Mutating a Nanobody Against a Peroxiredoxin

The target, a thioredoxin-dependent peroxiredoxin from an Ignavibacteriales bacterium: MIGMEVENFQLTDQFNNKFDLYENLQQDILLAFYPKDNSPVCTKQLVDYSLNQQELLKFGIKIVGINIEPVESHRSFCANNKIDYPVLSDPDKKVSKYFEAVNFINQNKRKLVLVGKDKKVKFERSSLPMFFVDTRQLLNDLRKTQLL

The starting nanobody: DVQLVESGGGLVQPGGSLRLSCAASGRTLSRYATGWFRQAPGKAREFVVAILSDGNTEDAVSLEGRFTISRDNAKNTVYLQINSLRPEDTAVYYCASEGPYDDDYDDVLEVFDYWGQGTLVTVSS

A model of the two together, with the target as the first chain:
Amino acid sequence: MIGMEVENFQLTDQFNNKFDLYENLQQDILLAFYPKDNSPVCTKQLVDYSLNQQELLKFGIKIVGINIEPVESHRSFCANNKIDYPVLSDPDKKVSKYFEAVNFINQNKRKLVLVGKDKKVKFERSSLPMFFVDTRQLLNDLRKTQLL
Amino acid sequence: DVQLVESGGGLVQPGGSLRLSCAASGRTLSRYATGWFRQAPGKAREFVVAILSDGNTEDAVSLEGRFTISRDNAKNTVYLQINSLRPEDTAVYYCASEGPYDDDYDDVLEVFDYWGQGTLVTVSS
């Protein structure tokens, strides 16, 4: 998807607020698709981004989590783990399918997609379920592709 | 039916290189994760490297980057390049393709349901 202009979408975050992608593209948006709330690997990943949120913001990057689970699941997951960036519910899988963030049985993959302020995909990276990209590795990958 | 056929194994000298092939039928490999595993005599099957549908790769940290996976979509074939071969690399090498998974797993073997018969690599001293 690198270099493609993405369509707008609206989803609901864990606080029951609407998130509109295009309205949030005052910064680059990192879409973090993840398989499941409360799994050990997903928890470590999303907590790492929460702890390093200020470093991402120094590079003009806002993090947003997405999976297919309902708002109520995200609310509990985020409260228990002190995740304060938006975590979006995609129960009909439309956004996840659009970004190619589902496996062949239509369950969420672990996938990062960086959408630039110009609405174009700057970066994408999938992982097998037991691997995740932490903030340090993400910034290294972005440097290697000259996106910082 | 998904079928995976490995080839390219054989006897090699330490410090040498070898390229293994995995040809697939019944599935377009570019739409799935494909992995290489190996099993030394008397040991458990271990993860070597995988390529995902988006071309991203994951490798076992213990193998020090000596193993490189690539995919030729036109031939529906995945390759394993093995460099700087060591006697401890002697094993049967297996190609595997992604099965249906719906959760985080601790063991990478659980991601893969379709397996080839394997190809033997022997590194002499």

The site on the target includes a strand, F123 to S126, which leads through S127 into a hydrophobic loop of L128, P129, M130 and F131. Other loops supply nonpolar F104 and I105, polar N103 and Q107, basic K109 and R110, and P35, K36 and S39. Residues are numbered sequentially along each chain, without an antibody scheme.

Every structure and every verdict on binding here comes from computation, not measurement. Each trial mutates the baseline, meaning the best nanobody so far, and is compared with it.

1. Problem: Binder N56, in CDR2, lies against target R125 and hydrogen-bonds to the S126 backbone. Binder D103, in CDR3, forms a salt bridge with target K36. What does N56→H/D103→I do?

Solution: The variant underperforms in silico. H56 keeps the R125 contact but loses the hydrogen bond. I103 meets target P35, K36 and Q107, while binder D104 takes over the salt bridge. The new contacts may not repay the losses, though neither mutation is tested alone.

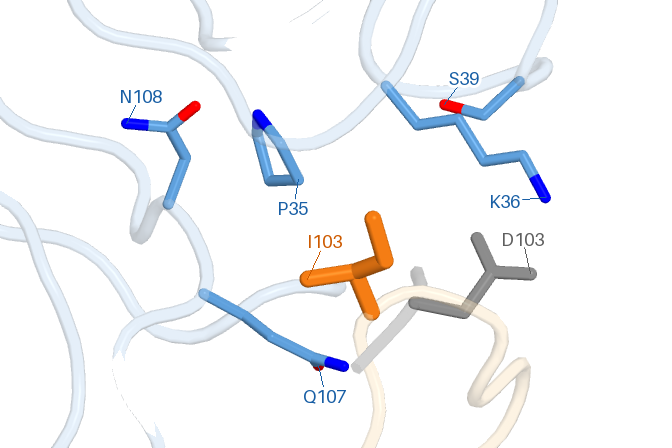
D103→I near target P35, K36 and Q107, with the old side chain gray, the new one orange and target residues blue. These views use one predicted model apiece and draw its polar contacts as dashes; some don't hold up in repeat predictions, and the text doesn't count them.

2. Problem: In the binder's CDR2, L52 covers target S126 to L128, and N56 meets R125 and S126. In its CDR3, E98 touches target F104, and Y101 contacts N103 and P129. How does L52→N/N56→R/E98→M/Y101→T fare?

Solution: It is a far poorer predicted binder. No reliable pose emerges, so contacts cannot tell us which mutation matters.

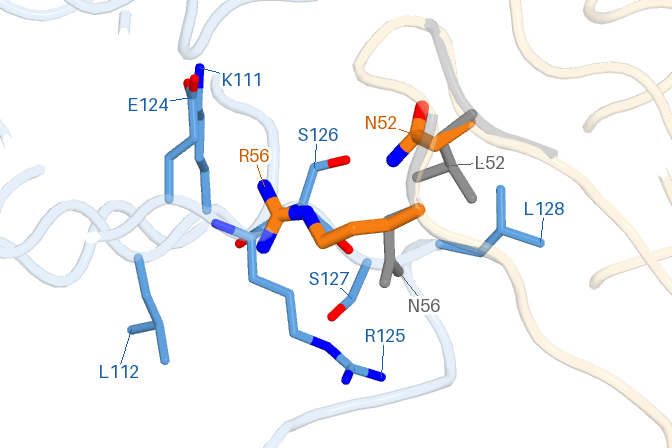
N56→R and L52→N overlaid on the baseline pose, beside target E124 to L128.

3. Problem: Binder E98 rests against target F104. What follows from E98→D, which keeps the charge on a shorter side chain?

Solution: Predicted binding is poorer. D98 only grazes F104, suggesting that glutamate's extra methylene supplies the reach to meet the ring.

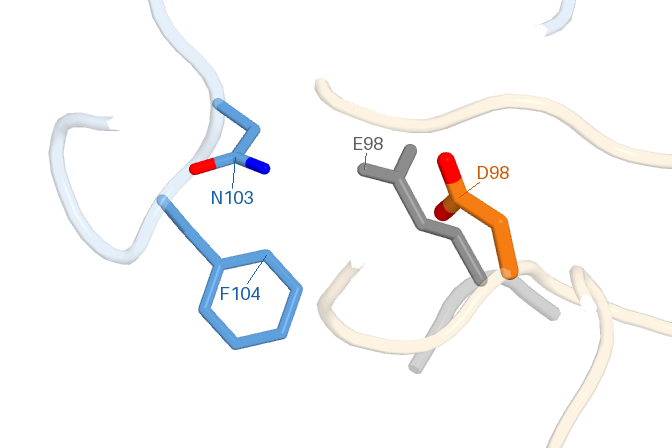
E98→D beside target N103 and F104.

4. Problem: Binder V108, in CDR3, sits against target M130. What is the effect of V108→D?

Solution: The design underperforms by a wide margin in silico. D108 still touches M130, and binder N56 loses its hydrogen bond to target S126. A carboxylate probably pays to shed water beside this hydrophobic loop and gets little back.

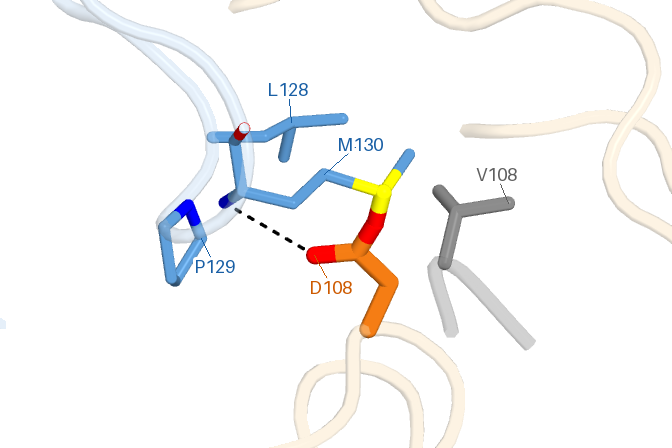
V108→D with target L128, P129 and M130.

5. Problem: Binder A33, in CDR1, just brushes target L128, while binder F112, in CDR3, presses against it. What comes of A33→G/F112→I?

Solution: The result is a much poorer predicted binder, with no dependable pose. Smaller side chains might weaken the packing around L128 or the support for the binder's loops, but that is conjecture.

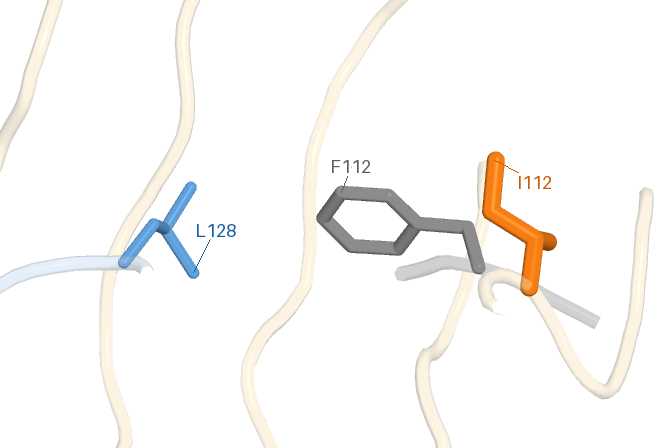
F112→I overlaid on the baseline pose, next to target L128.

6. Problem: Binder N56 contacts target R125 and the S126 backbone, and binder D107, in CDR3, hardly reaches target M130. How does N56→T/D107→G compare?

Solution: It heavily underperforms in silico. T56 stays against R125 but loses the hydrogen bond to S126, while binder Y105 gains contact with target P129. The lost bond, a loop loosened by glycine, or both could be responsible.

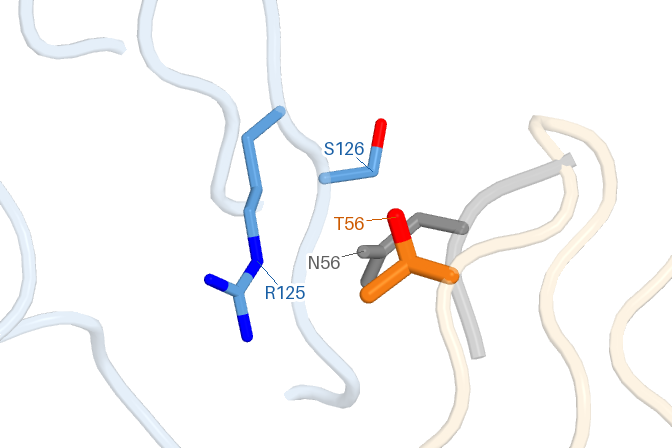
N56→T beside target R125 and S126.

7. Problem: Binder D104, in CDR3, hydrogen-bonds to target S39 and forms a salt bridge with R110. What happens with D104→E?

Solution: Predicted binding is about level, and the baseline stays. E104 gives up both partners and pairs with target K36, so one salt bridge plausibly stands in for another.

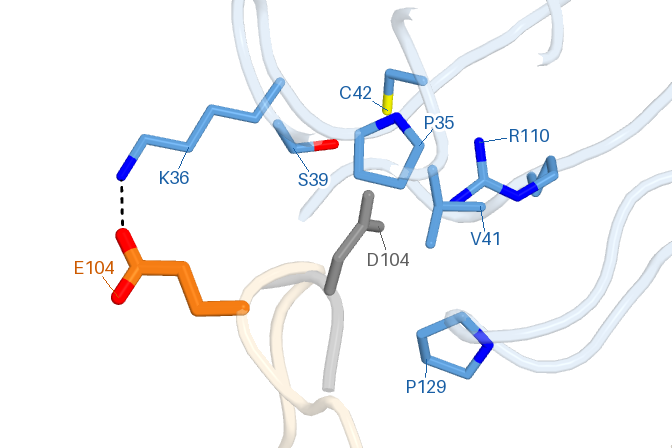
D104→E among target K36, S39 and R110.

8. Problem: Binder D54, in CDR2, hydrogen-bonds to the backbone and side chain of target S126. What does the same lengthening, D54→E, do here?

Solution: The two designs roughly tie in silico, and the mutation is not kept. E54 still bonds to S126 and forms salt bridges with target K109 and K111, while binder E58 pairs with target R125. These gains may be offset at S126, which loses its backbone bond to this position and its contact with binder L52.

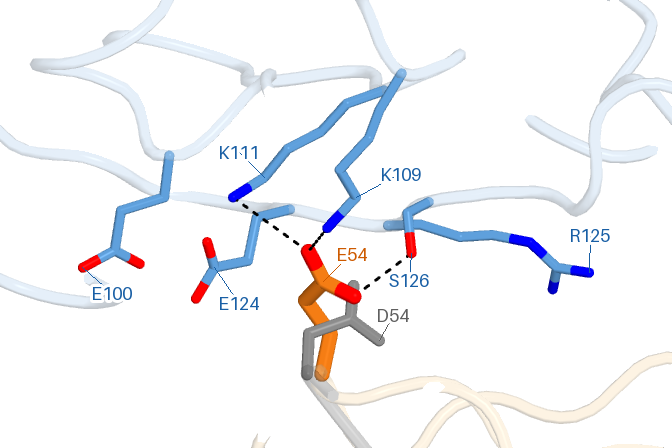
D54→E among target K109, K111, E124 and S126.

9. Problem: Binder L52 covers target S126 to L128, binder E98 meets target F104, and binder D104 bonds to target S39 and R110. Binder Y105 skims target P129 and M130. What of L52→S/E98→I/D104→T/Y105→P?

Solution: This is a far poorer predicted binder, and its placement is uncertain. Lost leucine packing or a proline constraining CDR3 could contribute, but there are no trustworthy contacts to check.

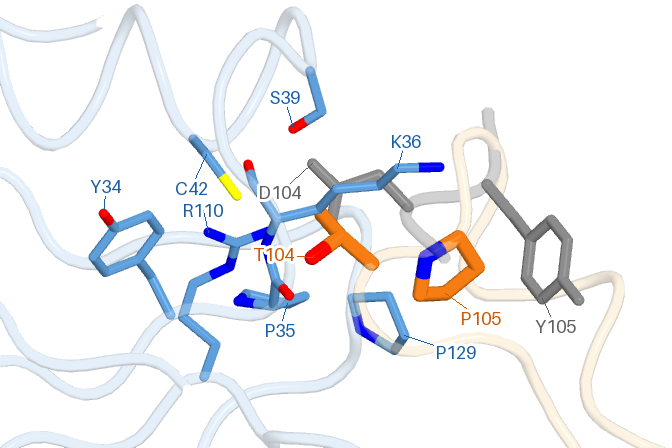
D104→T and Y105→P overlaid on the baseline pose, near target S39, R110 and P129.

10. Problem: Binder L52 and N56 line target R125 to L128. Binder P100 nestles against target F104 and I105, and binder Y101 meets target N103 and P129. Where does L52→N/N56→R/P100→Y/Y101→T land?

Solution: It underperforms severely in silico, without a credible pose. Three mutations are shared with trial 2, which casts suspicion on that set without singling out a member.

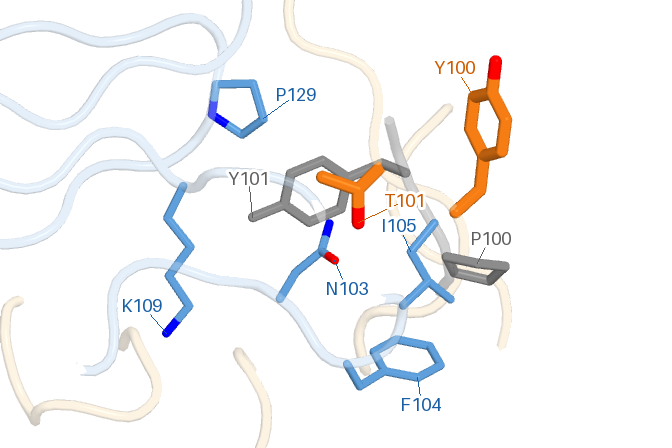
Y101→T and P100→Y overlaid on the baseline pose, near target N103, F104, I105 and P129.

11. Problem: Binder L52 lies on target S126 to L128, and binder P100 on target F104 and I105. Binder V108 touches target M130, and binder Y105 grazes it and P129. What does L52→N/P100→D/Y105→N/V108→F bring?

Solution: Predicted binding is much poorer, and the pose is unresolved. Every variant with a polar residue at binder position 52 fares this way, hinting that leucine matters, though each carries other mutations.

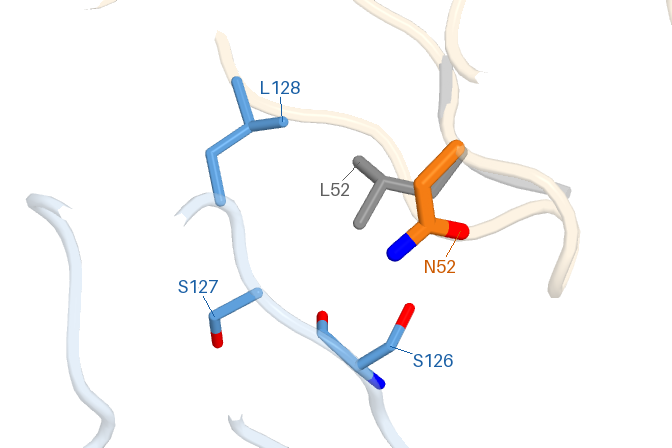
L52→N overlaid on the baseline pose, beside target S126, S127 and L128.

12. Problem: Binder D104 engages target S39 and R110. What does D104→T do alone?

Solution: The variant underperforms in silico. T104 leaves both partners and leans on target K36. Unlike glutamate in trial 7, threonine offers no replacement salt bridge, which may explain the difference.

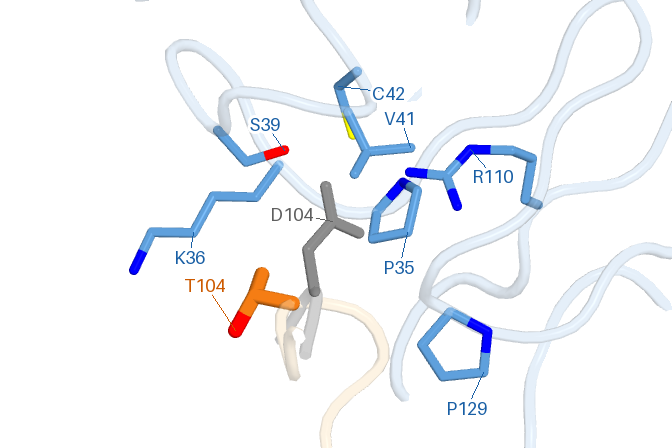
D104→T among target K36, S39 and R110.

13. Problem: Binder S53, in CDR2, hydrogen-bonds to target K109, and binder V108 touches target M130. How does S53→D/V108→L fare?

Solution: It outperforms the baseline in silico, and both mutations carry forward. D53 forms a salt bridge with K109, L108 spreads across target L128, M130 and F131, and binder D104 gains contact with target P35 and C42. Charge pairing and broader hydrophobic cover are both plausible causes, and this trial cannot separate them.

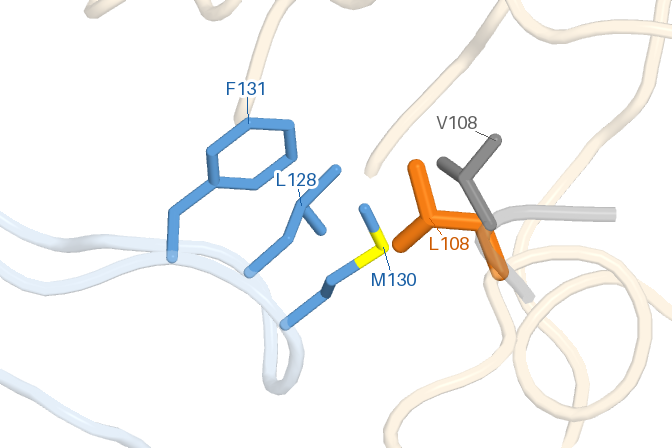
V108→L with target L128, M130 and F131.

14. Problem: In this baseline, binder N56 touches target R125, and binder E58, also in CDR2, lies on target L128 and F131. Binder D103 pairs with target K36, and binder D104 contacts target P35, S39, C42 and R110. What follows from N56→H/E58→N/D103→E/D104→L?

Solution: The variant is a better predicted binder and becomes the baseline. H56 rests on target F123 and R125 and hydrogen-bonds to the E124 backbone. N58 bonds to the backbone of target L128 and still touches F131. E103 contacts target P35 and K109 and hydrogen-bonds to N103 and Q107, while L104 lies against target K36. Binder D102 trades packing on target Q107 for a hydrogen bond, binder P100 loses target I105, and binder L108 loses target L128.

The new hydrogen bonds, and the removal of a charge beside the hydrophobic loop, may outweigh the lost salt bridges. No single mutation earns the credit, and N56→H also appears in the poorer variant of trial 1.

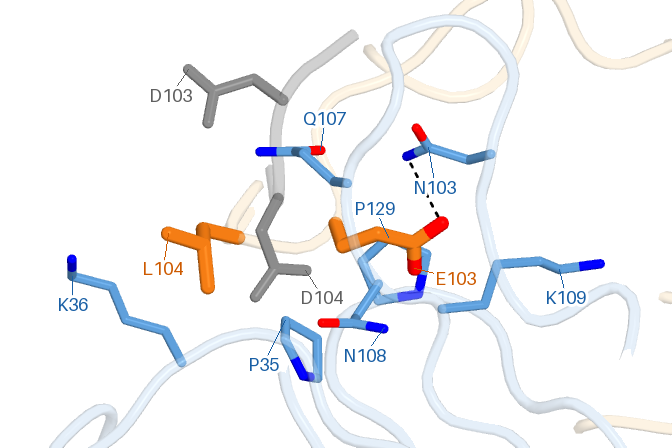
D103→E and D104→L near target P35, K36, N103, Q107 and K109, with the earlier binder overlaid on the variant's pose.

15. Problem: Binder Y105, in CDR3, makes only glancing contact with target P129 and M130. What is the effect of Y105→T?

Solution: The mutant outperforms in silico and takes over as the baseline. T105 settles against P129, binder F47 in the framework gains contact with target L128, and binder L108 gains contact with target M130. The compact side chain probably lets the binder sit more snugly on the hydrophobic loop.

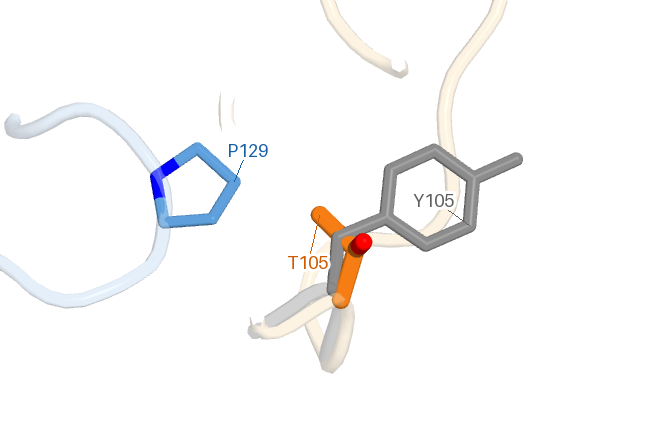
Y105→T beside target P129.

16. Problem: Binder T105 now rests on target P129, while its neighbor D106 scarcely meets target M130. What comes of T105→G/D106→Y?

Solution: It makes a far poorer predicted binder. G105 loses P129, and Y106 reaches target P40. Binder A50, D53 and D54 gain contacts, but binder H56 leaves target F123, and the hydrogen bonds from binder D102 to target Q107 and binder E103 to target N103 disappear. Glycine's flexibility or tyrosine's bulk may rearrange CDR3.

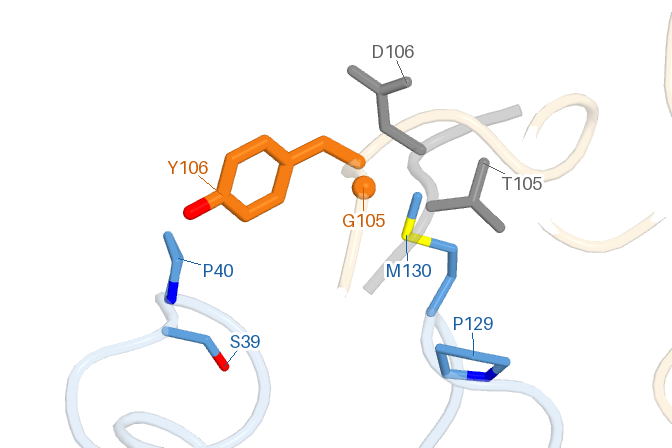
D106→Y and T105→G near target P40, P129 and M130.

17. Problem: Binder T57, in CDR2, hydrogen-bonds through its backbone to target R125, and binder D102, in CDR3, bonds to target Q107. How does T57→Q/D102→Q compare?

Solution: In silico it underperforms greatly. Q57 preserves the backbone bond, whereas Q102 loses its hydrogen bond and only brushes target I105 and Q107. Binder D53 gains a salt bridge to target K109, and binder N58 gains contact with target L128. Position 102 looks the likelier cause, though it is not isolated.

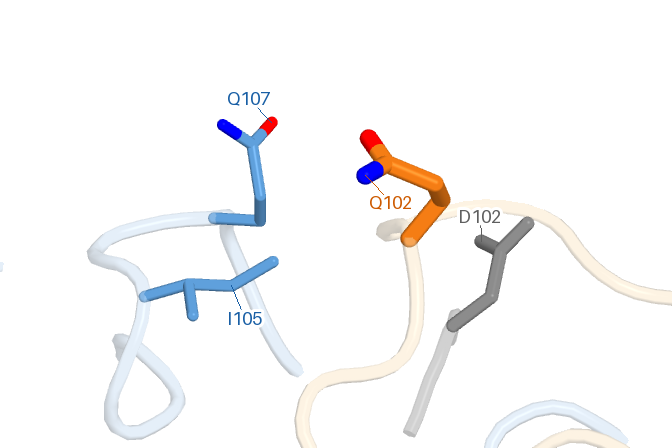
D102→Q beside target I105 and Q107.

The best design is that of trial 15, carrying S53→D/N56→H/E58→N/D103→E/D104→L/Y105→T/V108→L. It is a far better predicted binder than the starting nanobody, and its interface is modelled with confidence.

Its sequence: DVQLVESGGGLVQPGGSLRLSCAASGRTLSRYATGWFRQAPGKAREFVVAILDDGHTNDAVSLEGRFTISRDNAKNTVYLQINSLRPEDTAVYYCASEGPYDELTDDLLEVFDYWGQGTLVTVSS

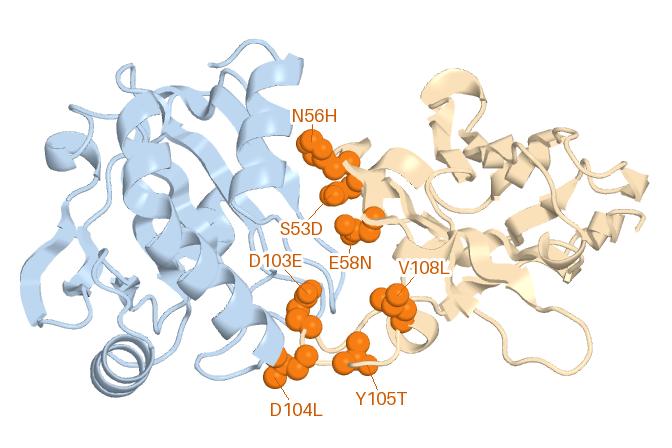
The final complex, with the target pale blue, the binder pale orange and side chains that differ from the start as orange spheres.

What does this target want from a binder? The predictions favor close, uncharged cover over its L128 to F131 loop, supplied by binder F47, L52, N58, Y101, T105, L108 and V111. The clearest evidence comes from single mutations: compact threonine outperforms tyrosine at 105, and aspartate at 108 is heavily penalized. Target F104 is held by binder Y32, E98 and P100, and glutamate's length appears useful at 98.

Around these patches, the predictions favor hydrogen-bonding side chains. Binder D54, H56 and N58 bond to the target backbone between E124 and L128, while binder D102 and E103 engage target Q107 and N103. Extra salt bridges are no guarantee of progress: those of binder E54 bring no net gain, and that of binder D53 is absent from the final model. At binder position 104, either acid serves in the starting design, while leucine is seen only alongside other mutations.

The predictions argue against placing an acid at binder position 108 or shortening E98. Less directly, since the evidence comes from combined mutations, they also discourage polar replacements for L52, glycine at 105 or 107, and giving up P100, Y101, D102 or F112.